# Reading a nanobody interface with Hcp1

The surface this nanobody covers on Hcp1, a protein from a Rubrivivax species, combines loops and strands. One loop presents hydrophobic and charged side chains close together, while the strands beside it offer threonines, nonpolar patches and further charges.

Target sequence: MAIKGAYGQEDFLLYLEGIKGESRNIKFPEQIEVESWSFGLSQTGSFGYGGAGGGAGKVQFKELSFVTKMCAASPKLQTACVTGQHIPKAILTCCKAGGSQQFPFYTVTLTDVLVSGYTIKAEGETVLPQDFVTLSFAKIEVAYSTQSAGGNMGAAIKAGWDLNRNAPV

Starting nanobody: QVQLVESGGGLVQAGGSLRLSCVVSGSISNVINRGWYRQAPGKQRELVAAIILDGSTGYVDSVKGRFTISKDNAKKTVYLQMNSLKPEDTADYFCNLDRAGGALESVWGQGTQVTVSS

Computed backbone of the complex, before any changes:
């Protein structure tokens, strides 16, 4: 078991419907323990292009990428990628310590998910290979919450996009 | 908008059993986890048991084998079956739900008192 320091330590837990990991976190049992993750989006629109008709831009979402050490989920992630398995829901939860409790401060919820890429790498003298995984999705919702002085969740801030409708949620 | 109501607490002799219920008013879509916490007088609130969307459960070591968390999504209810109760289990028990639909929020019930007499 890896032990992280008490301050500034963050845990990333990924729920993938139908694919269990090895999390022993009591609050997030059997979720995938994520080492790192990313997603992004960009806007192709421009002001001034095409003057009279306007060149309307379109938001482009990058897939969500994550890295995990090889675990019980690894063969299932590979199979899901090979078969194009539909995963109805995925939830990435970012937690930090808040006194005696884990405090979720950020979530990414994906709907109608596909494992679009799977790469396994083993380098150097590391004990376990790493999985590099990409997820595509039809809808994304993110939520953030500040932590109050007492460790409770503060006000929530949210955003969401439905890629099939090209519209906010 | 989402509210939690606990029931089932009370006074019981050591070795006895109680079943706590927590009913959710509102949507349970986008729930990250549901769980039970407890707080004894003068102590910090501690996680007792949790259950996630796929039914996977986690328990603190002091209750493993004695407590069982379960859910009934049709009734929007989470249960805590508490067997072989000990005086150390005396506490206020709180239902909790974390959700990420549109907004990240943590919702707590008002609690239900469990008292275990020797």
């Amino acid at each position: 078991m890896a032990i992280k320091g008490a301050y500034g330590q963050e845990d990333f837990l990924l729920y993938l419907e139908g694919i269990k990991g090895e999390s022993r976190n009591i609050k997030f049992p059997e979720q995938i323990e994520v080492e790192s993750w990313s997603f992004g989006l960009s806007q192709t629109g421009s002001f001034g292009y095409g003057g009279a008709g306007g060149g309307a831009g379109k938001v482009q979402f990058k897939e969500l990428s994550f890295v995990t050490k090889m675990c019980a989920a690894s063969p299932k992630l590979q199979t899901a990628c090979v078969t194009g398995q539909h995963i109805p829901k995925a939830i990435l939860t970012c937690c930090k310590a808040g006194g005696s409790q884990q405090f979720p401060f950020y979530t990414v919820t994906l709907t109608d998910v596909l494992v679009s890429g799977y790469t396994i790498k083993a380098e150097g003298e590391t004990v376990l290979p790493q999985d590099f995984v990409t997820l595509s999705f039809a809808k994304i919702e993110v939520a953030y919450s500040t932590q109050s002085a007492g460790g409770n969740m503060g006000a929530a801030i949210k955003a969401g996009w439905d890629l099939n409708r090209n519209a906010p949620v | 908008q989402v509210q939690l109501v606990e029931s089932g607490g009370g006074l019981v002799q050591a070795g006895g059993s109680l079943r706590l219920s927590c009913v959710v008013s509102g949507s349970i879509s986008n729930v990250i986890n549901r769980g039970w916490y407890r707080q004894a007088p003068g102590k910090q609130r501690e996680l007792v048991a949790a259950i996630i969307l796929d039914g996977s459960t986690g328990y603190v070591d002091s209750v493993k084998g004695r407590f069982t968390i379960s859910k009934d999504n049709a009734k929007k209810t989470v249960y805590l079956q508490m067997n072989s109760l000990k005086p150390e289990d005396t506490a206020d028990y709180f239902c909790n739900l974390d959700r990420a639909g549109g907004a990240l929020e943590s919702v707590w019930g008002q609690g239900t008192q469990v008292t275990v007499s020797s």

Residues are numbered sequentially along each chain, not by an antibody scheme. Structures and binding changes alike are computed, not measured, and reflect how a structure prediction model rates each variant's interface.

Initially, the binder's CDR1, CDR2 and nearby framework meet the target loop from Ile26 to Gln31, while CDR3 reaches across the strands. Each trial makes two swaps in the incumbent, the best design so far.

## Trial 1: S56L and E105Q

Swapping S56L and E105Q is predicted to weaken binding sharply. In CDR2, Ser56 rests against target Pro29 and Glu30 and hydrogen-bonds to the latter, while Glu105 in CDR3 only grazes target Met153. Leucine has no hydroxyl to offer the glutamate, a plausible cost, but the model cannot place this variant reliably.

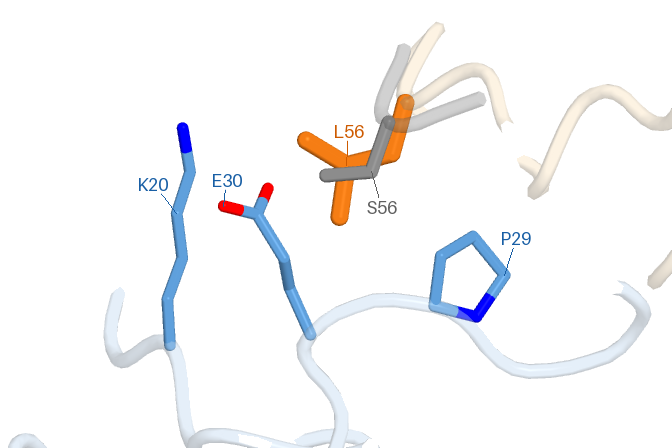
S56L near target Lys20, Pro29 and Glu30, with the old side chain gray, the new one orange and target residues blue. These views use one predicted model apiece and draw its polar contacts as dashes; only those that persist from model to model count as bonds in the text.

## Trial 2: I32H and G58L

With I32H and G58L, the variant scores far below the incumbent. Ile32 in CDR1 makes a hydrophobic contact with target Phe28, and Gly58 in CDR2 skims target Ile26 and Pro29. The variant's placement is uncertain; histidine may be too polar for the first site, or leucine too bulky for the second.

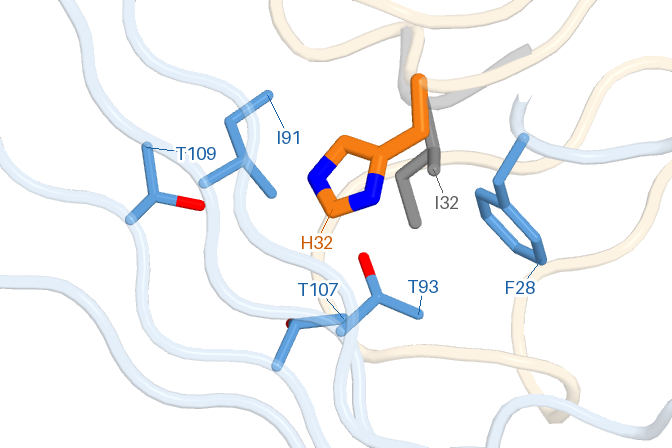
I32H, overlaid on the earlier pose, with target Phe28, Ile91 and Thr107.

## Trial 3: S56K and G101K

The pair S56K and G101K is computed to be strongly unfavorable. The binder's Ser56 bonds to target Glu30, and Gly101 in CDR3 lies at the edge of target Glu141. Lysines might seem natural partners for these acids, yet no dependable complex emerges. Their length may outweigh their charge.

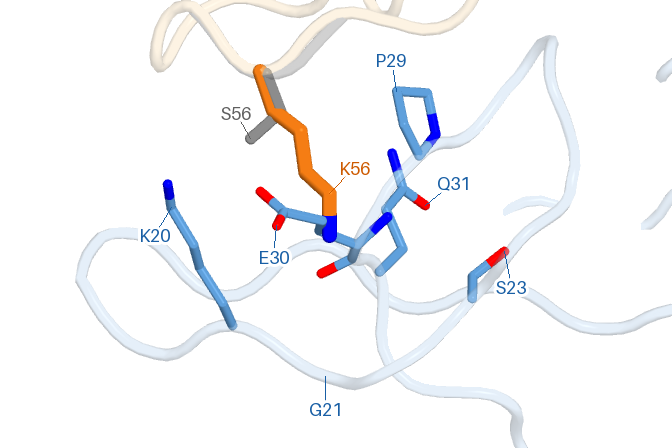
S56K, overlaid on the earlier pose, with target Lys20, Pro29 and Glu30.

## Trial 4: I32T and S56D

After I32T and S56D, predicted binding is greatly reduced. Threonine at binder position 32 offers less hydrophobic surface to target Phe28, and aspartate at 56 would put a negative charge beside target Glu30. Either could hurt, though the modelled arrangement is too uncertain to tell. The starting design remains the incumbent.

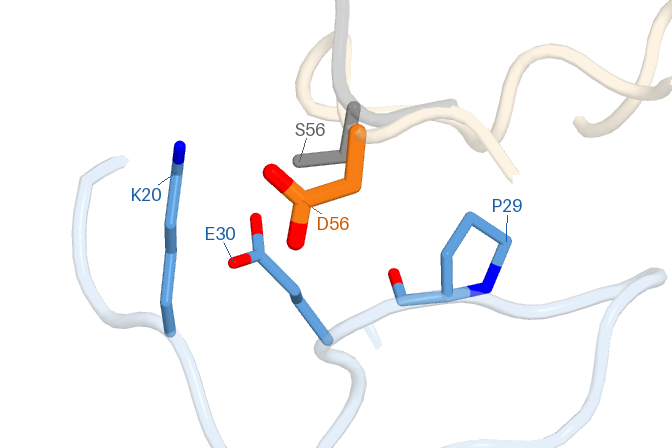
S56D, overlaid on the earlier pose, with target Lys20, Pro29 and Glu30.

## Trial 5: G102A and L104A

The CDR3 swaps G102A and L104A improve predicted binding. The binder's Leu104 lies against a broad target patch including Pro104, Thr107, Ala143 and Met153, whereas alanine makes only glancing contacts. Meanwhile binder position 102, only loosely engaged as glycine, gains backbone hydrogen bonds to target Glu141 and Lys158. Together the swaps may let CDR3 settle against the strands, and both carry forward.

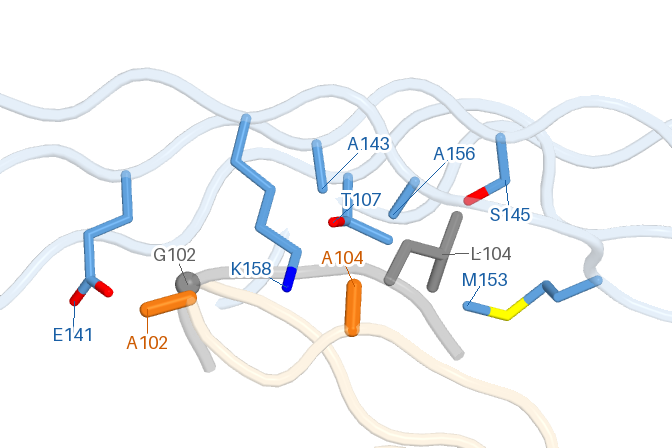
L104A and G102A with target Thr107, Glu141, Ala143, Met153 and Lys158.

## Trial 6: D98K and G101S

By the model, D98K with G101S is much less likely to bind. Asp98 in CDR3 forms a salt bridge with target Lys27 and contacts target Pro104, so lysine would turn an attraction into a likely repulsion. The binder's Gly101 skirts target Thr107, Thr109 and Glu141, where a side chain may not fit. Both explanations are tentative, as the variant finds no convincing position.

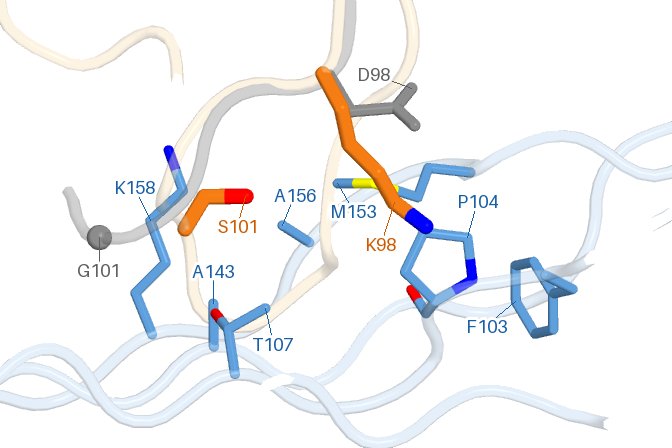
G101S and D98K, overlaid on the earlier pose, with target Pro104, Thr107 and Lys158.

## Trial 7: I52L and A102M

Introducing I52L and A102M is predicted to strengthen binding. Leu52 in CDR2 keeps isoleucine's contacts with target Pro29 and Gln31 and adds Phe28. The binder's Met102 retains the backbone bonds and lays its flexible side chain against target Glu141, Lys158, Ala159 and Val169. Charged residues have nonpolar stems, which methionine can cover. Either swap may contribute, and both join the incumbent.

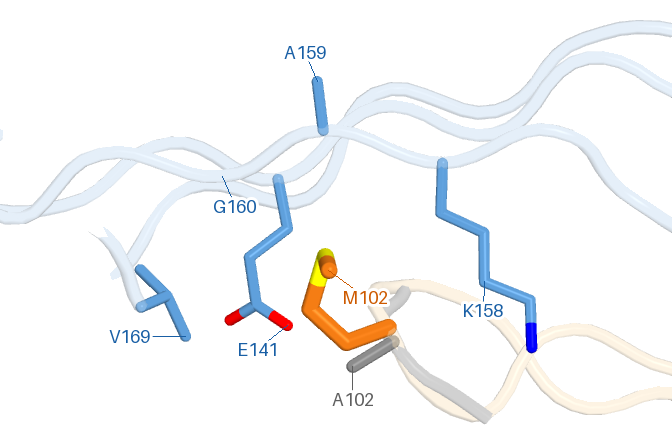
A102M with target Glu141, Lys158, Ala159 and Val169.

## Trial 8: L52F and L53K

Next come L52F and L53K, which score well below the incumbent, a large drop. The binder's Phe52 meets target Tyr15 and Gln31 but gives up Phe28 and Pro29. At binder position 53, lysine abandons leucine's contact with Tyr15 and brushes target Lys89, a like charge. The binder's Ser56 also loses its hydrogen bonds to target Lys20 and Glu30, suggesting that CDR2 is displaced.

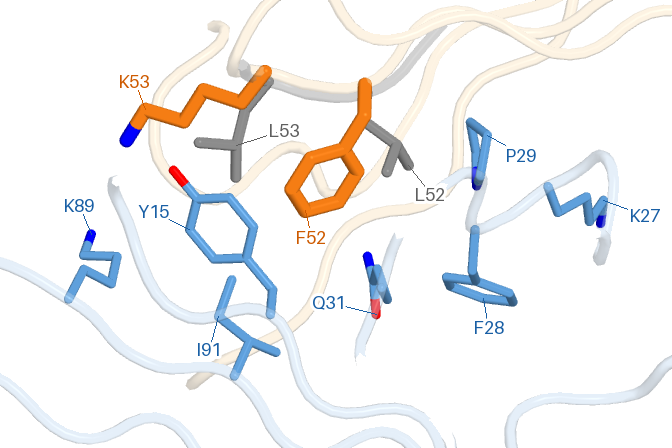
L52F and L53K with target Tyr15, Phe28, Pro29, Gln31 and Lys89.

## Trial 9: A50V and Y59D

With A50V and Y59D in CDR2, predicted binding is essentially unchanged. Valine leans on target Lys27 as alanine does, and aspartate, like tyrosine, scarcely reaches target Ile26. Some packing disappears elsewhere, including binder Leu52 on target Phe28 and binder Leu53 on target Tyr15, so those contacts appear dispensable here. Neither swap is kept.

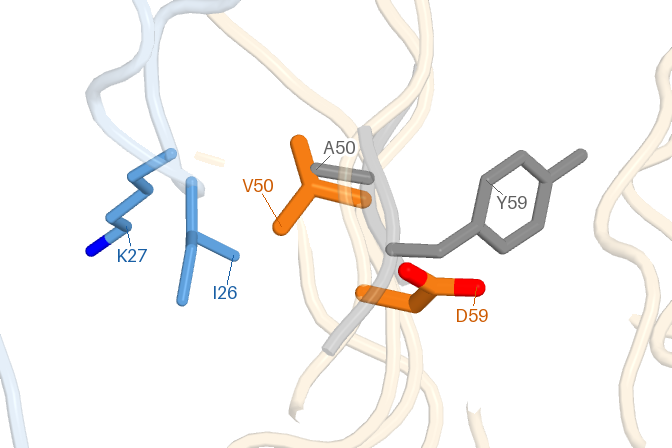
A50V and Y59D with target Ile26 and Lys27.

## Trial 10: S56K and G58S

Combining S56K and G58S is computed to be highly unfavorable. The new contacts look attractive: binder Lys56 forms a salt bridge with target Glu30, and binder Ser58 hydrogen-bonds to the backbone of target Ile26. However, Ser56's hydrogen bond to target Lys20 goes, and binder Ala50 and Val60 lose their packing on target Lys27 and Ile26, respectively. The larger side chains may pry the surfaces apart.

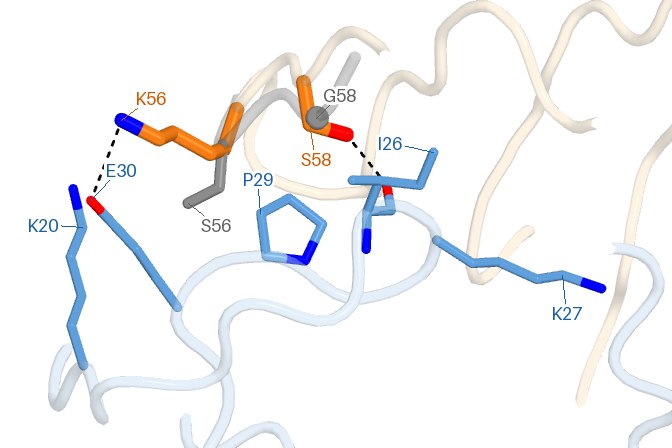
S56K and G58S with target Lys20, Ile26, Pro29 and Glu30.

## Trial 11: N30Q and M102W

Predicted binding is reduced by N30Q with M102W. In CDR1, Gln30 trades asparagine's faint contact with target Lys89 for a hydrogen bond to target Glu141. The binder's Trp102 keeps the backbone bonds and the packing on target Lys158 and Ala159, but no longer covers Glu141 or Val169. A rigid ring may follow this surface less well than methionine does.

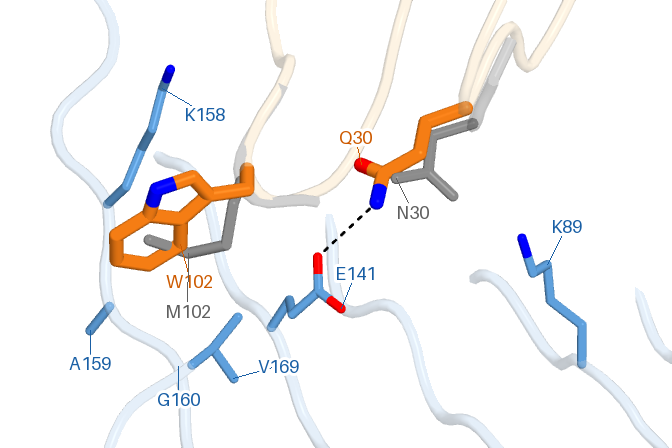
M102W and N30Q with target Lys89, Glu141, Lys158 and Val169.

## Trial 12: M102L and A104P

The variant carrying M102L and A104P is far less likely to bind, by the model. The binder's Leu102 loses the backbone bonds and is left just grazing target Lys158. In the incumbent, binder Ala104 also bonds to Lys158 through its backbone, but proline makes no lasting contact. Lacking an amide hydrogen and restricting the backbone, proline may disrupt this whole stretch, so leucine cannot be judged alone.

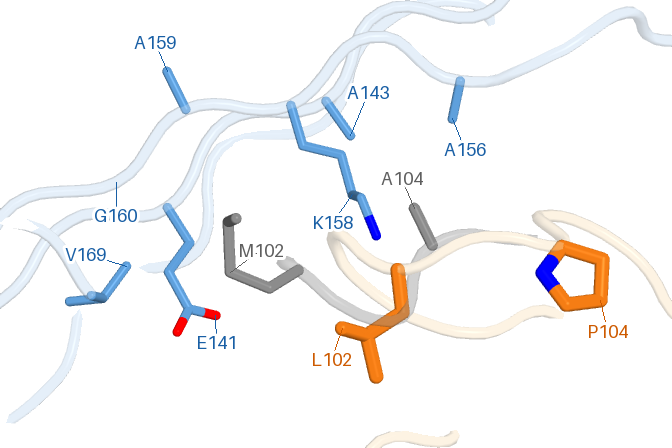
M102L and A104P with target Glu141, Ala143, Lys158 and Val169.

## Trial 13: D98Y and E105L

Making D98Y and E105L is predicted to weaken binding severely. The binder's Tyr98 spreads over target Pro104, Thr107 and Met153 but forfeits the salt bridge to Lys27. Binder position 105 remains marginal beside target Met153, and binder Ser56 slips off target Pro29. As in trial 6, removing the aspartate accompanies a large loss, suggesting that extra packing does not replace its charge.

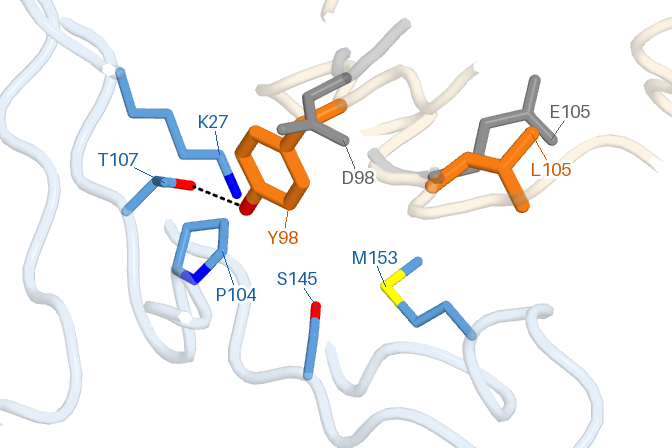
D98Y and E105L with target Lys27, Pro104, Thr107 and Met153.

## Trial 14: L53G and N96S

Together, L53G and N96S score far below the incumbent. The binder's Leu53 rests on target Tyr15, while Asn96 in CDR3 sits at the fringe of target Lys27. Glycine removes a side chain and may loosen CDR2, but with no trustworthy complex to inspect, the cause stays open.

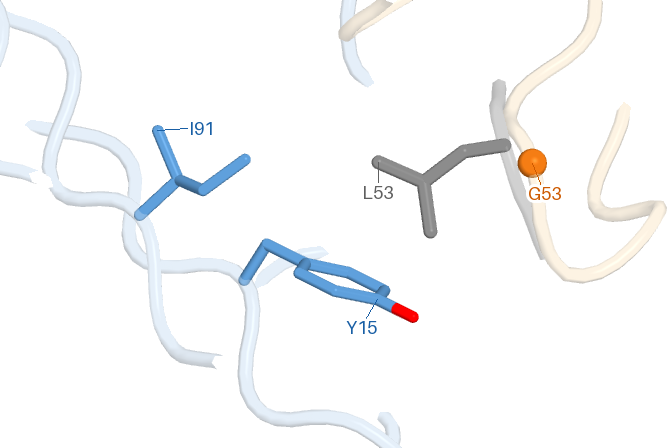
L53G with target Tyr15 and Ile91.

## Trial 15: D54N and Y59I

With D54N and Y59I in CDR2, predicted binding is improved, and both swaps are kept. Asparagine rests on target Tyr15 just as aspartate does, without the charge, and isoleucine stays peripheral to target Ile26. Binder Leu52 leaves target Phe28, binder Leu53 leaves Tyr15, and binder Ser56 loses its bond to target Lys20. These contacts do not explain the gain.

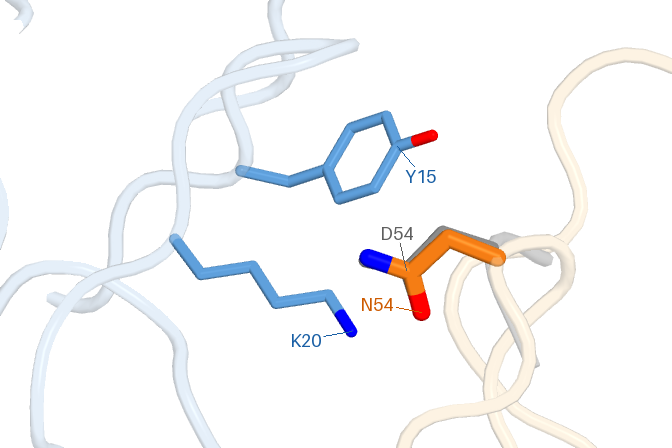
D54N with target Tyr15 and Lys20.

## The resulting design

The best design overall comes from trial 15 and carries I52L, D54N, Y59I, G102M and L104A relative to the start. Its predicted binding is greatly improved, and its interface is modelled with confidence.

Final nanobody: QVQLVESGGGLVQAGGSLRLSCVVSGSISNVINRGWYRQAPGKQRELVAAILLNGSTGIVDSVKGRFTISKDNAKKTVYLQMNSLKPEDTADYFCNLDRAGMAAESVWGQGTQVTVSS

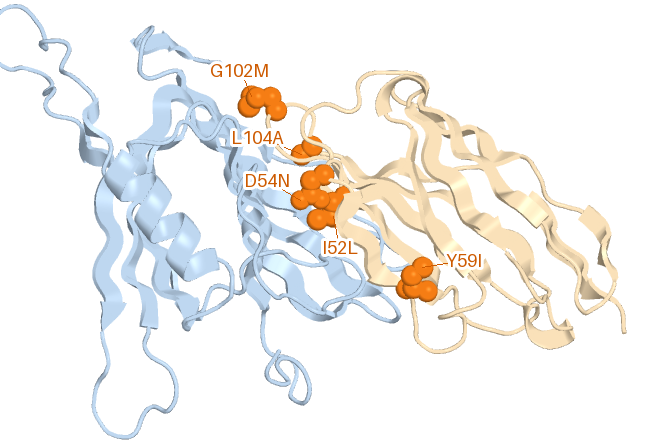
The final complex, target pale blue and binder pale orange, with side chains that differ from the start as orange spheres.

## What this target wants

Because the swaps came in pairs, each positional preference is an inference. At the target loop, the predictions favor an acidic binder residue at 98 for target Lys27 and a small hydroxyl at 56 for target Glu30. They also favor aliphatic side chains around these: binder Ile32 on target Phe28, Leu52 on target Pro29 and Gln31, and framework Leu47 and Val60 on target Ile26.

On the strands, the predictions favor a CDR3 that lies close enough for backbone hydrogen bonds. Binder Gly101 bonds to target Thr109, and flexible Met102 bonds to target Glu141 and Lys158 while reaching Val169, with a small alanine at binder position 104. Binder positions 50, 54 and 59 appear more tolerant.

The predictions argue against losing the binder's charge at 98, replacing Ser56, adding polarity at 32 or enlarging glycines 58 and 101. Aromatic rings at 52 or 102, lysine or glycine at 53, and proline at 104 also accompany computed losses. A new contact seems worth having only if the surrounding fit survives it.